# Side-chain swaps in a nanobody designed against a gammaproteobacterial HMA domain-containing protein

Target sequence: MRTIQIHFDDTLDDQRREQLRSELMALPHVSNVEVEASKEHDMLIEFEERHNMPMSIMDVLHNQGLHPDITAC

Starting nanobody (VHH) sequence: QVQLVESGGGLVQAGDSLRLACAASGITGTLLLMGWFRQAPGKEREYIARIIWSSGNAYYADSVKGRYTISRDNAKNTAYLQMNSLKPEDTANYYCAADVSYLLGGRREYNQYWGQGTQVTVSS

Here is the predicted structure of the unmutated complex.
């Protein structure tokens, strides 16, 4: 089980954070996505390490038009 | 109280099909996702499929792609799992899970709910 913290340059409102959480939680091997209103630029993702899982996560975020940076692992 | 009730399990022969249903009740928040997981004796729980409630976009484990189809009926708050070409290896307890969000005092909160499971047994 691995955890990454992601930072976005863009401010994410509640509706967009909820949508992104749903998209990521739908992926195989993603077990948790934490989003908080007080951390408008941050997201914590917990997943099972398989087949370049960080790349799959980043692909979802890129397809949503975002430019995420992994800030902690 | 949120309840998820799975149905449609049973004993079938290899090559048969089954259709599972998961009916959600008591949801006062926003239903975001429903999905299916399975667990065989002595094994860890395995992701099978999930569907994004608003869009209907579906996601599958590699082990079931091409054989299983997840779908939803918005009006009934019910997800379905169509399982075709069943194999003895598909024998497991199948669990439904739902992710729900709530707007409480201007904050989004998220809960995940699980059903009690329905048994699928595939004999050779």
């Amino acid at each position: 089980m691995r955890t990454i913290q992601i930072h976005f340059d863009d401010t994410l409102d509640d509706q967009r954070r909820e949508q992104l959480r749903s998209e990521l939680m739908a992926l195989p091997h993603v077990s948790n996505v934490e989003v908080e209103a007080s951390k408008e630029h941050d997201m914590l993702i917990e997943f099972e390490e398989r087949h370049n899982m960080p790349m799959s996560i980043m692909d979802v975020l890129h397809n949503q038009g975002l430019h995420p940076d992994i800030t902690a692992c | 109280q949120v309840q998820l009730v799975e149905s449609g399990g049973g004993l079938v022969q290899a090559g048969d099909s089954l259709r599972l249903a998961c009916a959600a009740s008591g949801i006062t928040g926003t239903l975001l996702l429903m999905g299916w997981f399975r667990q065989a004796p002595g094994k860890e729980r395995e992701y099978i499929a999930r569907i994004i409630w608003s869009s209907g976009n579906a996601y599958y484990a590699d082990s079931v792609k091409g054989r299983y189809t997840i779908s939803r009926d918005n009006a009934k708050n019910t997800a379905y799992l169509q399982m075709n070409s069943l194999k003895p290896e598909d024998t497991a307890n199948y669990y439904c899970a739902a992710d729900v969000s709530y707007l409480l005092g201007g904050r989004r909160e998220y809960n995940q709910y699980w059903g009690q499971g329905t048994q699928v047994t595939v004999s050779s």

The site on the target, an HMA domain-containing protein from Gammaproteobacteria, centred on a helix and the loop after it. It ran from charged Glu18 and Arg21, through Ser22 and Glu23, to a nonpolar stretch of Met25, Ala26, Leu27 and Pro28. Of the nanobody's binding loops, CDR3 faced the Glu18 end, CDR1 lay along the helix, and CDR2, with framework Tyr47, covered the other end.

Residues are numbered sequentially along each chain, not by an antibody scheme. All structures and effects described here were computed, and none was measured. Each variant was built on and compared with the current lead, initially the starting design.

## The CDR3 and CDR2 ends of the site

The first variant changed Tyr110 to Trp in CDR3 and came out behind in the prediction. The tyrosine had rested against target Glu18, Arg21 and Val35. The larger indole may have fitted poorly there, but the complex could not be modelled reliably, leaving its new contacts unknown.

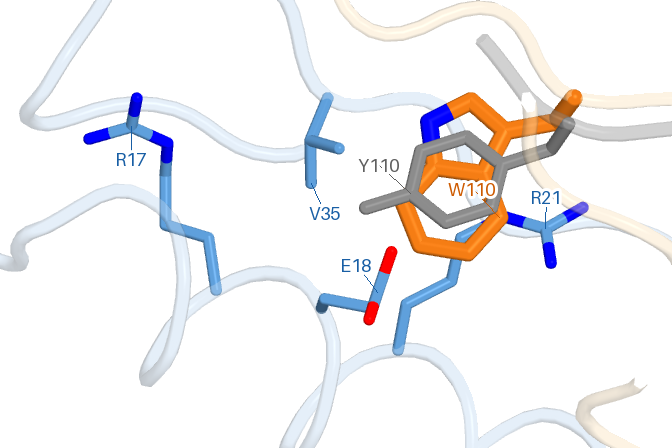
Binder Tyr110 to Trp, with the old side chain in gray, the new one in orange, and target Arg17, Glu18, Arg21 and Val35 in blue. These views use one predicted model apiece and draw its polar contacts as dashes; some don't hold up in repeat predictions, and the text doesn't count them.

Two CDR2 swaps, Arg50 to Gln and Tyr59 to Asn, were together predicted to be strongly deleterious. Arg50 had hydrogen-bonded to the backbone of target Met25 and Tyr59 to target Glu23, and both had touched target Ala26. The shorter amides may not have reached these partners, although no dependable binding geometry emerged and neither swap was tested alone.

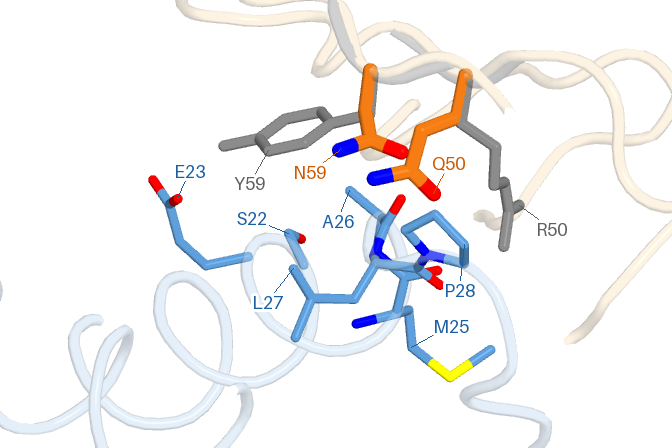
Binder Arg50 to Gln and Tyr59 to Asn, overlaid on the earlier pose near target Glu23, Met25 and Ala26.

Changing Ser101 to Arg in CDR3 was predicted to be beneficial. The serine's hydrogen bond to target Glu18 gave way to a salt bridge and packing against the same residue, suggesting that a long, positive side chain suited this carboxylate. Binder Tyr110 also gained a hydrogen bond to Glu18, while binder Asp99 lost its salt bridge with target Arg21. This variant became the current lead.

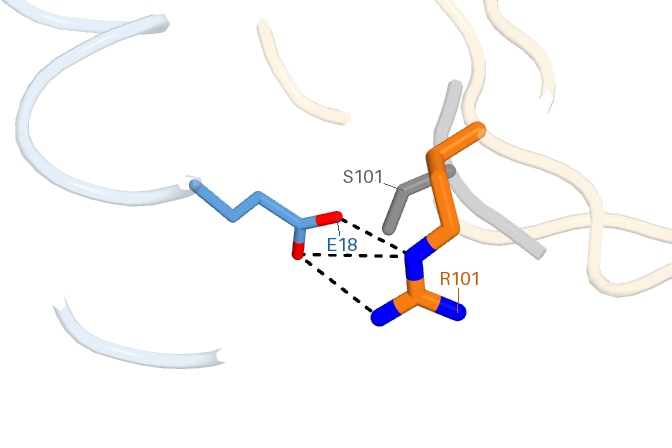
Binder Ser101 to Arg beside target Glu18.

With Tyr110 to Val, the nanobody was expected to be a much weaker binder. The tyrosine had supplied its new hydrogen bond and lain against target Glu18 and Arg21. A short, branched valine probably could not cover the same surface, though the variant's placement was too uncertain to confirm this.

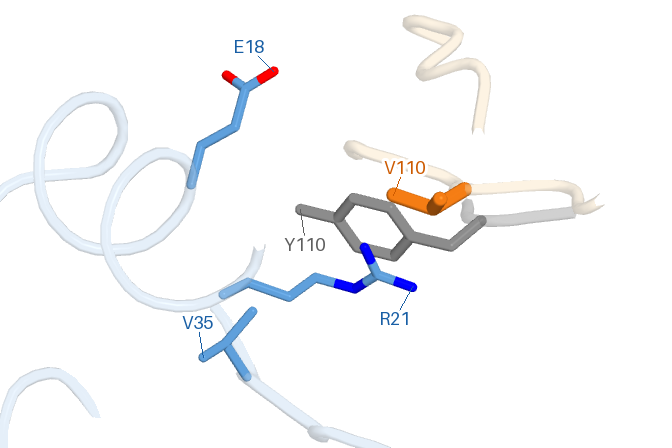
Binder Tyr110 to Val with target Glu18, Arg21 and Val35.

## The middle of the helix and its flanks

In CDR1, Leu33 to Ala came out behind in the prediction. Leucine had covered target Ser22, Met25 and Ala26, whereas alanine made no lasting contact. Binder Ser55 and Asn57 gained hydrogen bonds to target Glu23, but these apparently did not offset the packing lost here and elsewhere, including that of binder Tyr47 against target Leu27.

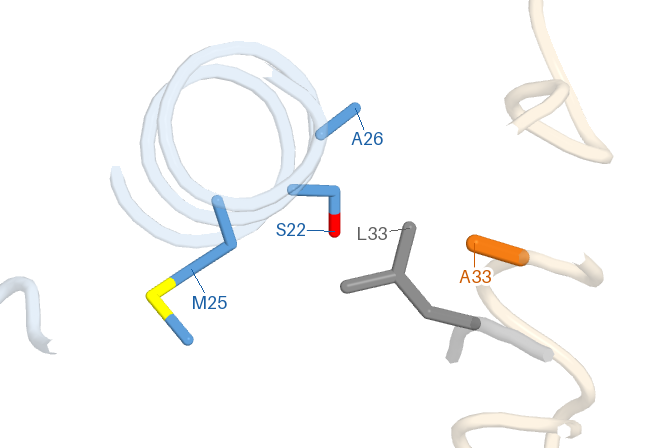
Binder Leu33 to Ala opposite target Ser22, Met25 and Ala26.

The next variant combined Ile52 to Val and Trp53 to Ile in CDR2, and was expected to be a much stronger binder. Residue 52 shifted from target Glu23 and Ala26 to Ser22 and Glu23, while residue 53 had no persistent target contact in either form. Binder Ser55 and Asn57 gained hydrogen bonds to Glu23.

Smaller side chains may have let the loop settle against the helix. However, the same bonds had appeared with Leu33 to Ala, so they were an incomplete explanation, and neither swap could be credited separately. Both joined Arg101 in the current lead.

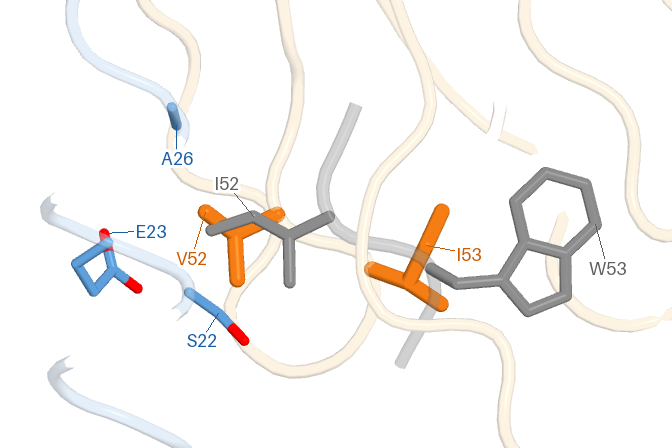
Binder Ile52 to Val and Trp53 to Ile with target Ser22, Glu23 and Ala26.

On the CDR3 flank, Tyr110 to Phe was predicted to be neutral. Removing the hydroxyl eliminated the hydrogen bond to target Glu18, but the ring stayed against target Arg21. Alongside the Trp and Val results, this suggested that a ring of this size mattered more than the bond. The current lead kept tyrosine.

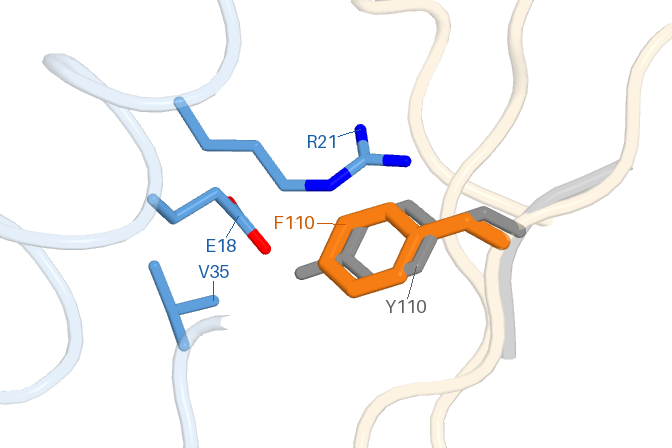
Binder Tyr110 to Phe near target Glu18, Arg21 and Val35.

A weaker binder was expected from Tyr59 to Leu in CDR2. Leucine preserved the packing against target Ala26 and Leu27 but could not hydrogen-bond to target Glu23. Nonpolar contact alone thus seemed insufficient here, although the swap removed both ring and hydroxyl.

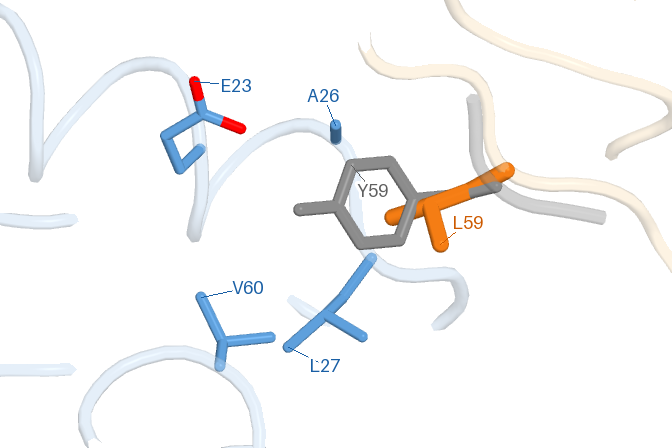
Binder Tyr59 to Leu with target Glu23, Ala26, Leu27 and Val60.

Ser55 to Phe, also in CDR2, was predicted to be deleterious. The serine's hydrogen bond to target Glu23 was replaced by contact between the ring and target Gln19, and binder Leu33 picked up target Met25. The added packing was apparently a poor exchange for a hydroxyl beside the carboxylate.

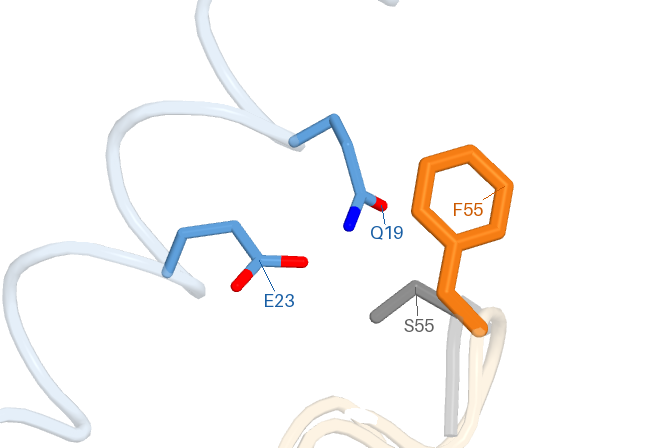
Binder Ser55 to Phe beside target Gln19 and Glu23.

Pairing Leu33 to Met in CDR1 with Ser55 to Thr in CDR2 left the prediction about level. Methionine retained target Ser22 and Ala26 and added Met25, while threonine kept the hydrogen bond to target Glu23 and touched Gln19. Both preserved the original chemistry, and the extra contacts brought no evident gain. Neither swap was carried forward.

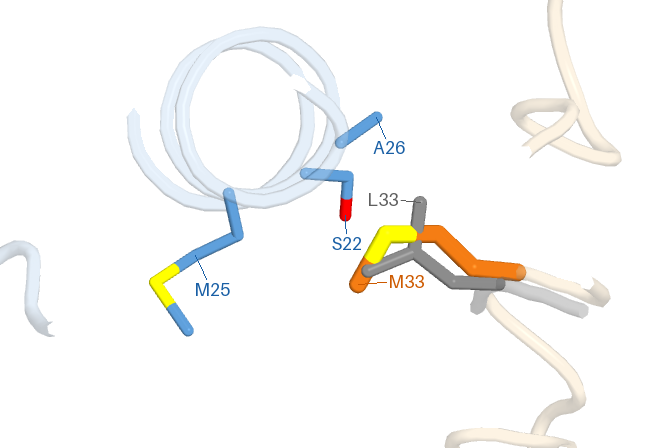
Binder Leu33 to Met against target Ser22, Met25 and Ala26.

When Leu33 to Met was instead paired with Val52 to Leu, the variant came out behind in the prediction. Methionine made the same contacts as in the preceding variant, and Leu52 still met target Ser22 and Glu23, but binder Ser55 and Asn57 lost their hydrogen bonds to Glu23. The bulkier residue 52 may have held CDR2 away from the helix, though it was not tested alone.

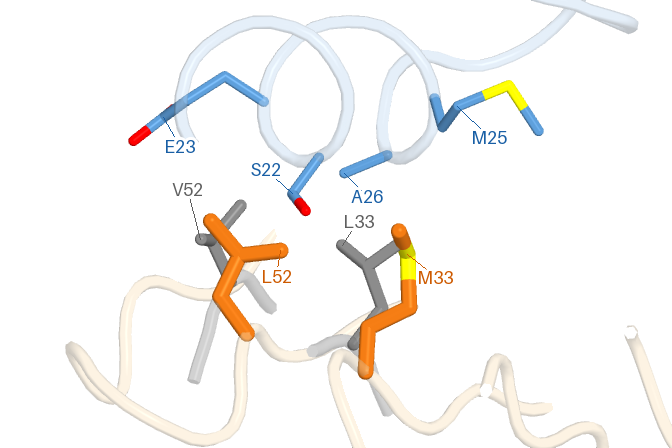
Binder Leu33 to Met and Val52 to Leu with target Ser22, Glu23, Met25 and Ala26.

## The charged face around target Glu18 and Arg21

The CDR3 swaps Arg108 to Ser and Tyr110 to Trp were jointly predicted to be strongly deleterious. Ser108 only grazed target Glu18, where arginine had formed a salt bridge. Trp110 spread over target Arg21, Ser22 and Met25 without the tyrosine's hydrogen bond to Glu18, and binder Leu32 also left that glutamate. Broader aromatic contact seemingly could not compensate for the looser hold on Glu18.

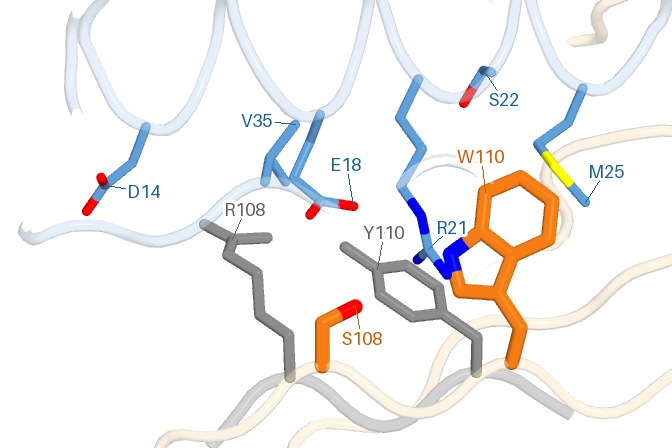
Binder Arg108 to Ser and Tyr110 to Trp near target Glu18, Arg21, Ser22 and Met25.

A variant carrying Leu33 to Arg in CDR1 and Arg108 to Phe in CDR3 was expected to be a weaker binder. Arg33 touched target Met25 and Ala26, but placed a positive charge near target Arg21 where leucine had been uncharged. Phe108 lost the salt bridge to target Glu18 and found no stable partner. Repulsion, the missing charge pair, or both could have been responsible.

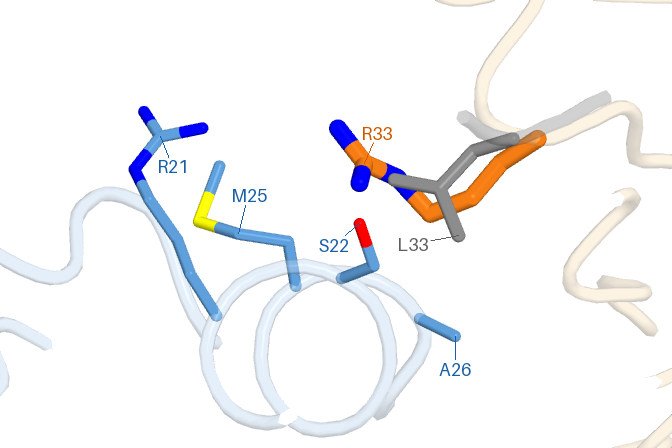
Binder Leu33 to Arg with target Arg21, Ser22, Met25 and Ala26.

Val52 to His in CDR2, combined with Tyr110 to Glu in CDR3, came out far behind in the prediction. Valine had sat against target Ser22 and Glu23, and tyrosine had engaged target Glu18 and Arg21. No trustworthy arrangement was obtained for the variant, so crowding by histidine, loss of the tyrosine ring and repulsion between binder Glu110 and target Glu18 remained only possibilities.

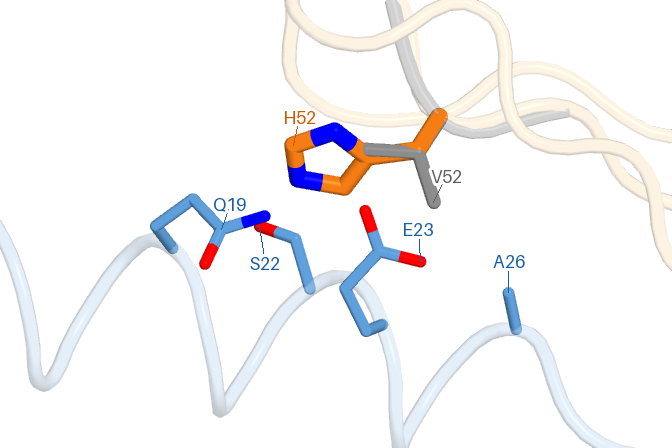
Binder Val52 to His, overlaid on the earlier pose near target Gln19, Ser22, Glu23 and Ala26.

## The helix glutamates and the nonpolar patch

A much weaker binder was expected when Tyr59 to Ile in CDR2 accompanied Arg101 to Asn in CDR3. Isoleucine remained against target Ala26 and Leu27 without the hydrogen bond to Glu23. Asparagine hydrogen-bonded to target Glu18 but lacked the arginine's salt bridge and packing. The loss plausibly reflected poorer interactions with both glutamates, in unknown proportions.

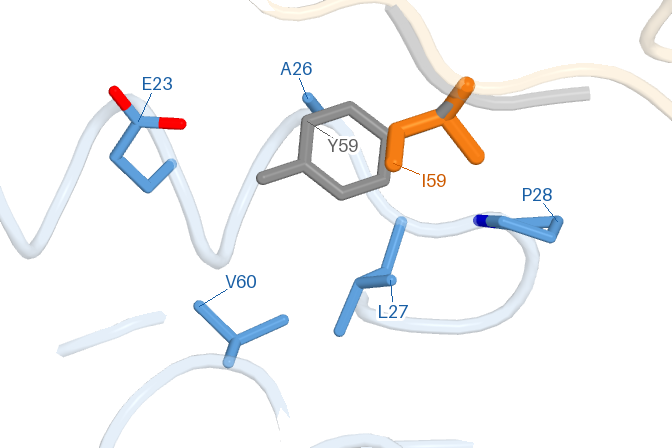
Binder Tyr59 to Ile with target Glu23, Ala26, Leu27, Pro28 and Val60.

For Leu33 to Ile in CDR1, the predicted effect was neutral. Isoleucine kept contact with target Ser22 and exchanged Ala26 for Met25. The position appeared to need nonpolar bulk more than a particular shape, and leucine stayed in the current lead.

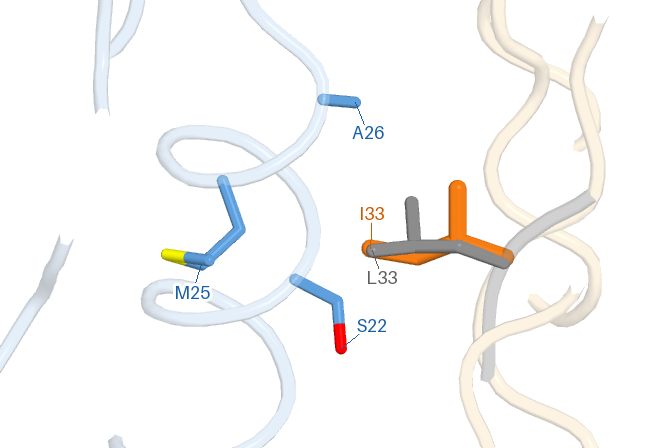
Binder Leu33 to Ile beside target Ser22, Met25 and Ala26.

The CDR2 swap Tyr59 to Glu was predicted to be strongly deleterious. The nanobody adopted a different pose, with residue 59 leaving target Glu23, Ala26 and Leu27 to form a salt bridge with target Arg2 and touch Cys73. A carboxylate was probably unfavorable beside Glu23, and the new salt bridge was no evidence of a better fit at the original site.

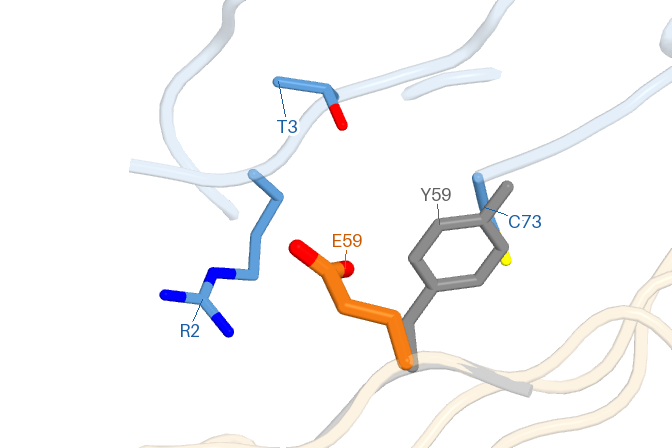
Binder Tyr59 to Glu near target Arg2, Thr3 and Cys73, with the old binder overlaid on the new pose.

Changing Arg101 to Pro in CDR3 put the variant behind in the prediction. Proline made only marginal contact with target Glu18, in place of a salt bridge and packing, and binder Tyr110 lost its hydrogen bond to that residue. Loss of charge and reach was a likely cause, perhaps compounded by proline's constraint on the backbone.

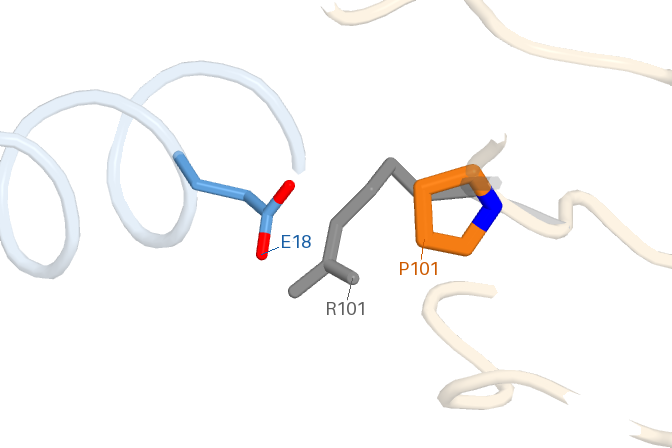
Binder Arg101 to Pro beside target Glu18.

## The interface as a whole

The best design carried Ile52 to Val, Trp53 to Ile and Ser101 to Arg. It came out far ahead of the starting nanobody in the prediction, and its interface was modelled with moderate confidence.

Final nanobody sequence: QVQLVESGGGLVQAGDSLRLACAASGITGTLLLMGWFRQAPGKEREYIARIVISSGNAYYADSVKGRYTISRDNAKNTAYLQMNSLKPEDTANYYCAADVRYLLGGRREYNQYWGQGTQVTVSS

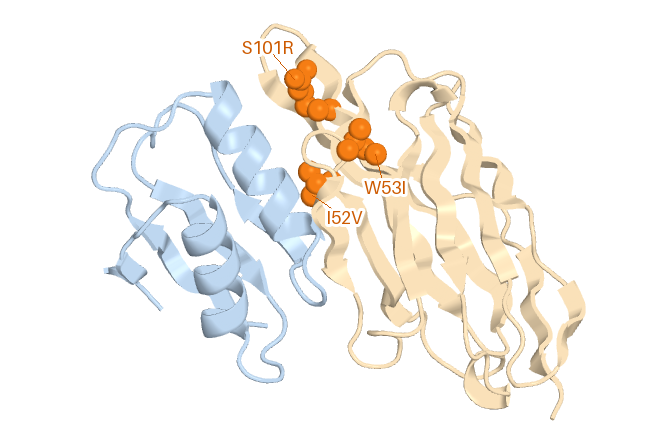
The final complex, with the target in pale blue, the binder in pale orange, and side chains that differ from the start as orange spheres.

The predictions favored a binder that engaged both target Glu18 and Glu23 while covering the neighboring nonpolar surface. Glu18 was best served by long, positive side chains at binder positions 101 and 108, with Leu32 alongside. Glu23 was served by hydrogen-bond donors in CDR2: Ser or Thr at 55, Asn at 57 and Tyr at 59. Compact Val52, introduced together with Ile53, accompanied that arrangement.

For packing, the predictions favored Leu, Ile or probably Met at binder position 33, and Tyr or Phe at 110 against target Arg21. Binder Tyr47 and Arg50 hydrogen-bonded to the target backbone at Ala26 and Met25, respectively, though their individual contributions were not established.

The predictions disfavored removing either arginine that paired with target Glu18, losing the donors at binder positions 55 or 59, shrinking 33 to Ala, placing Trp or Val at 110, and especially putting an acid at 59. Larger residues at 52, a positive charge at 33 and a negative charge at 110 also appeared best avoided, on the more limited evidence of paired swaps.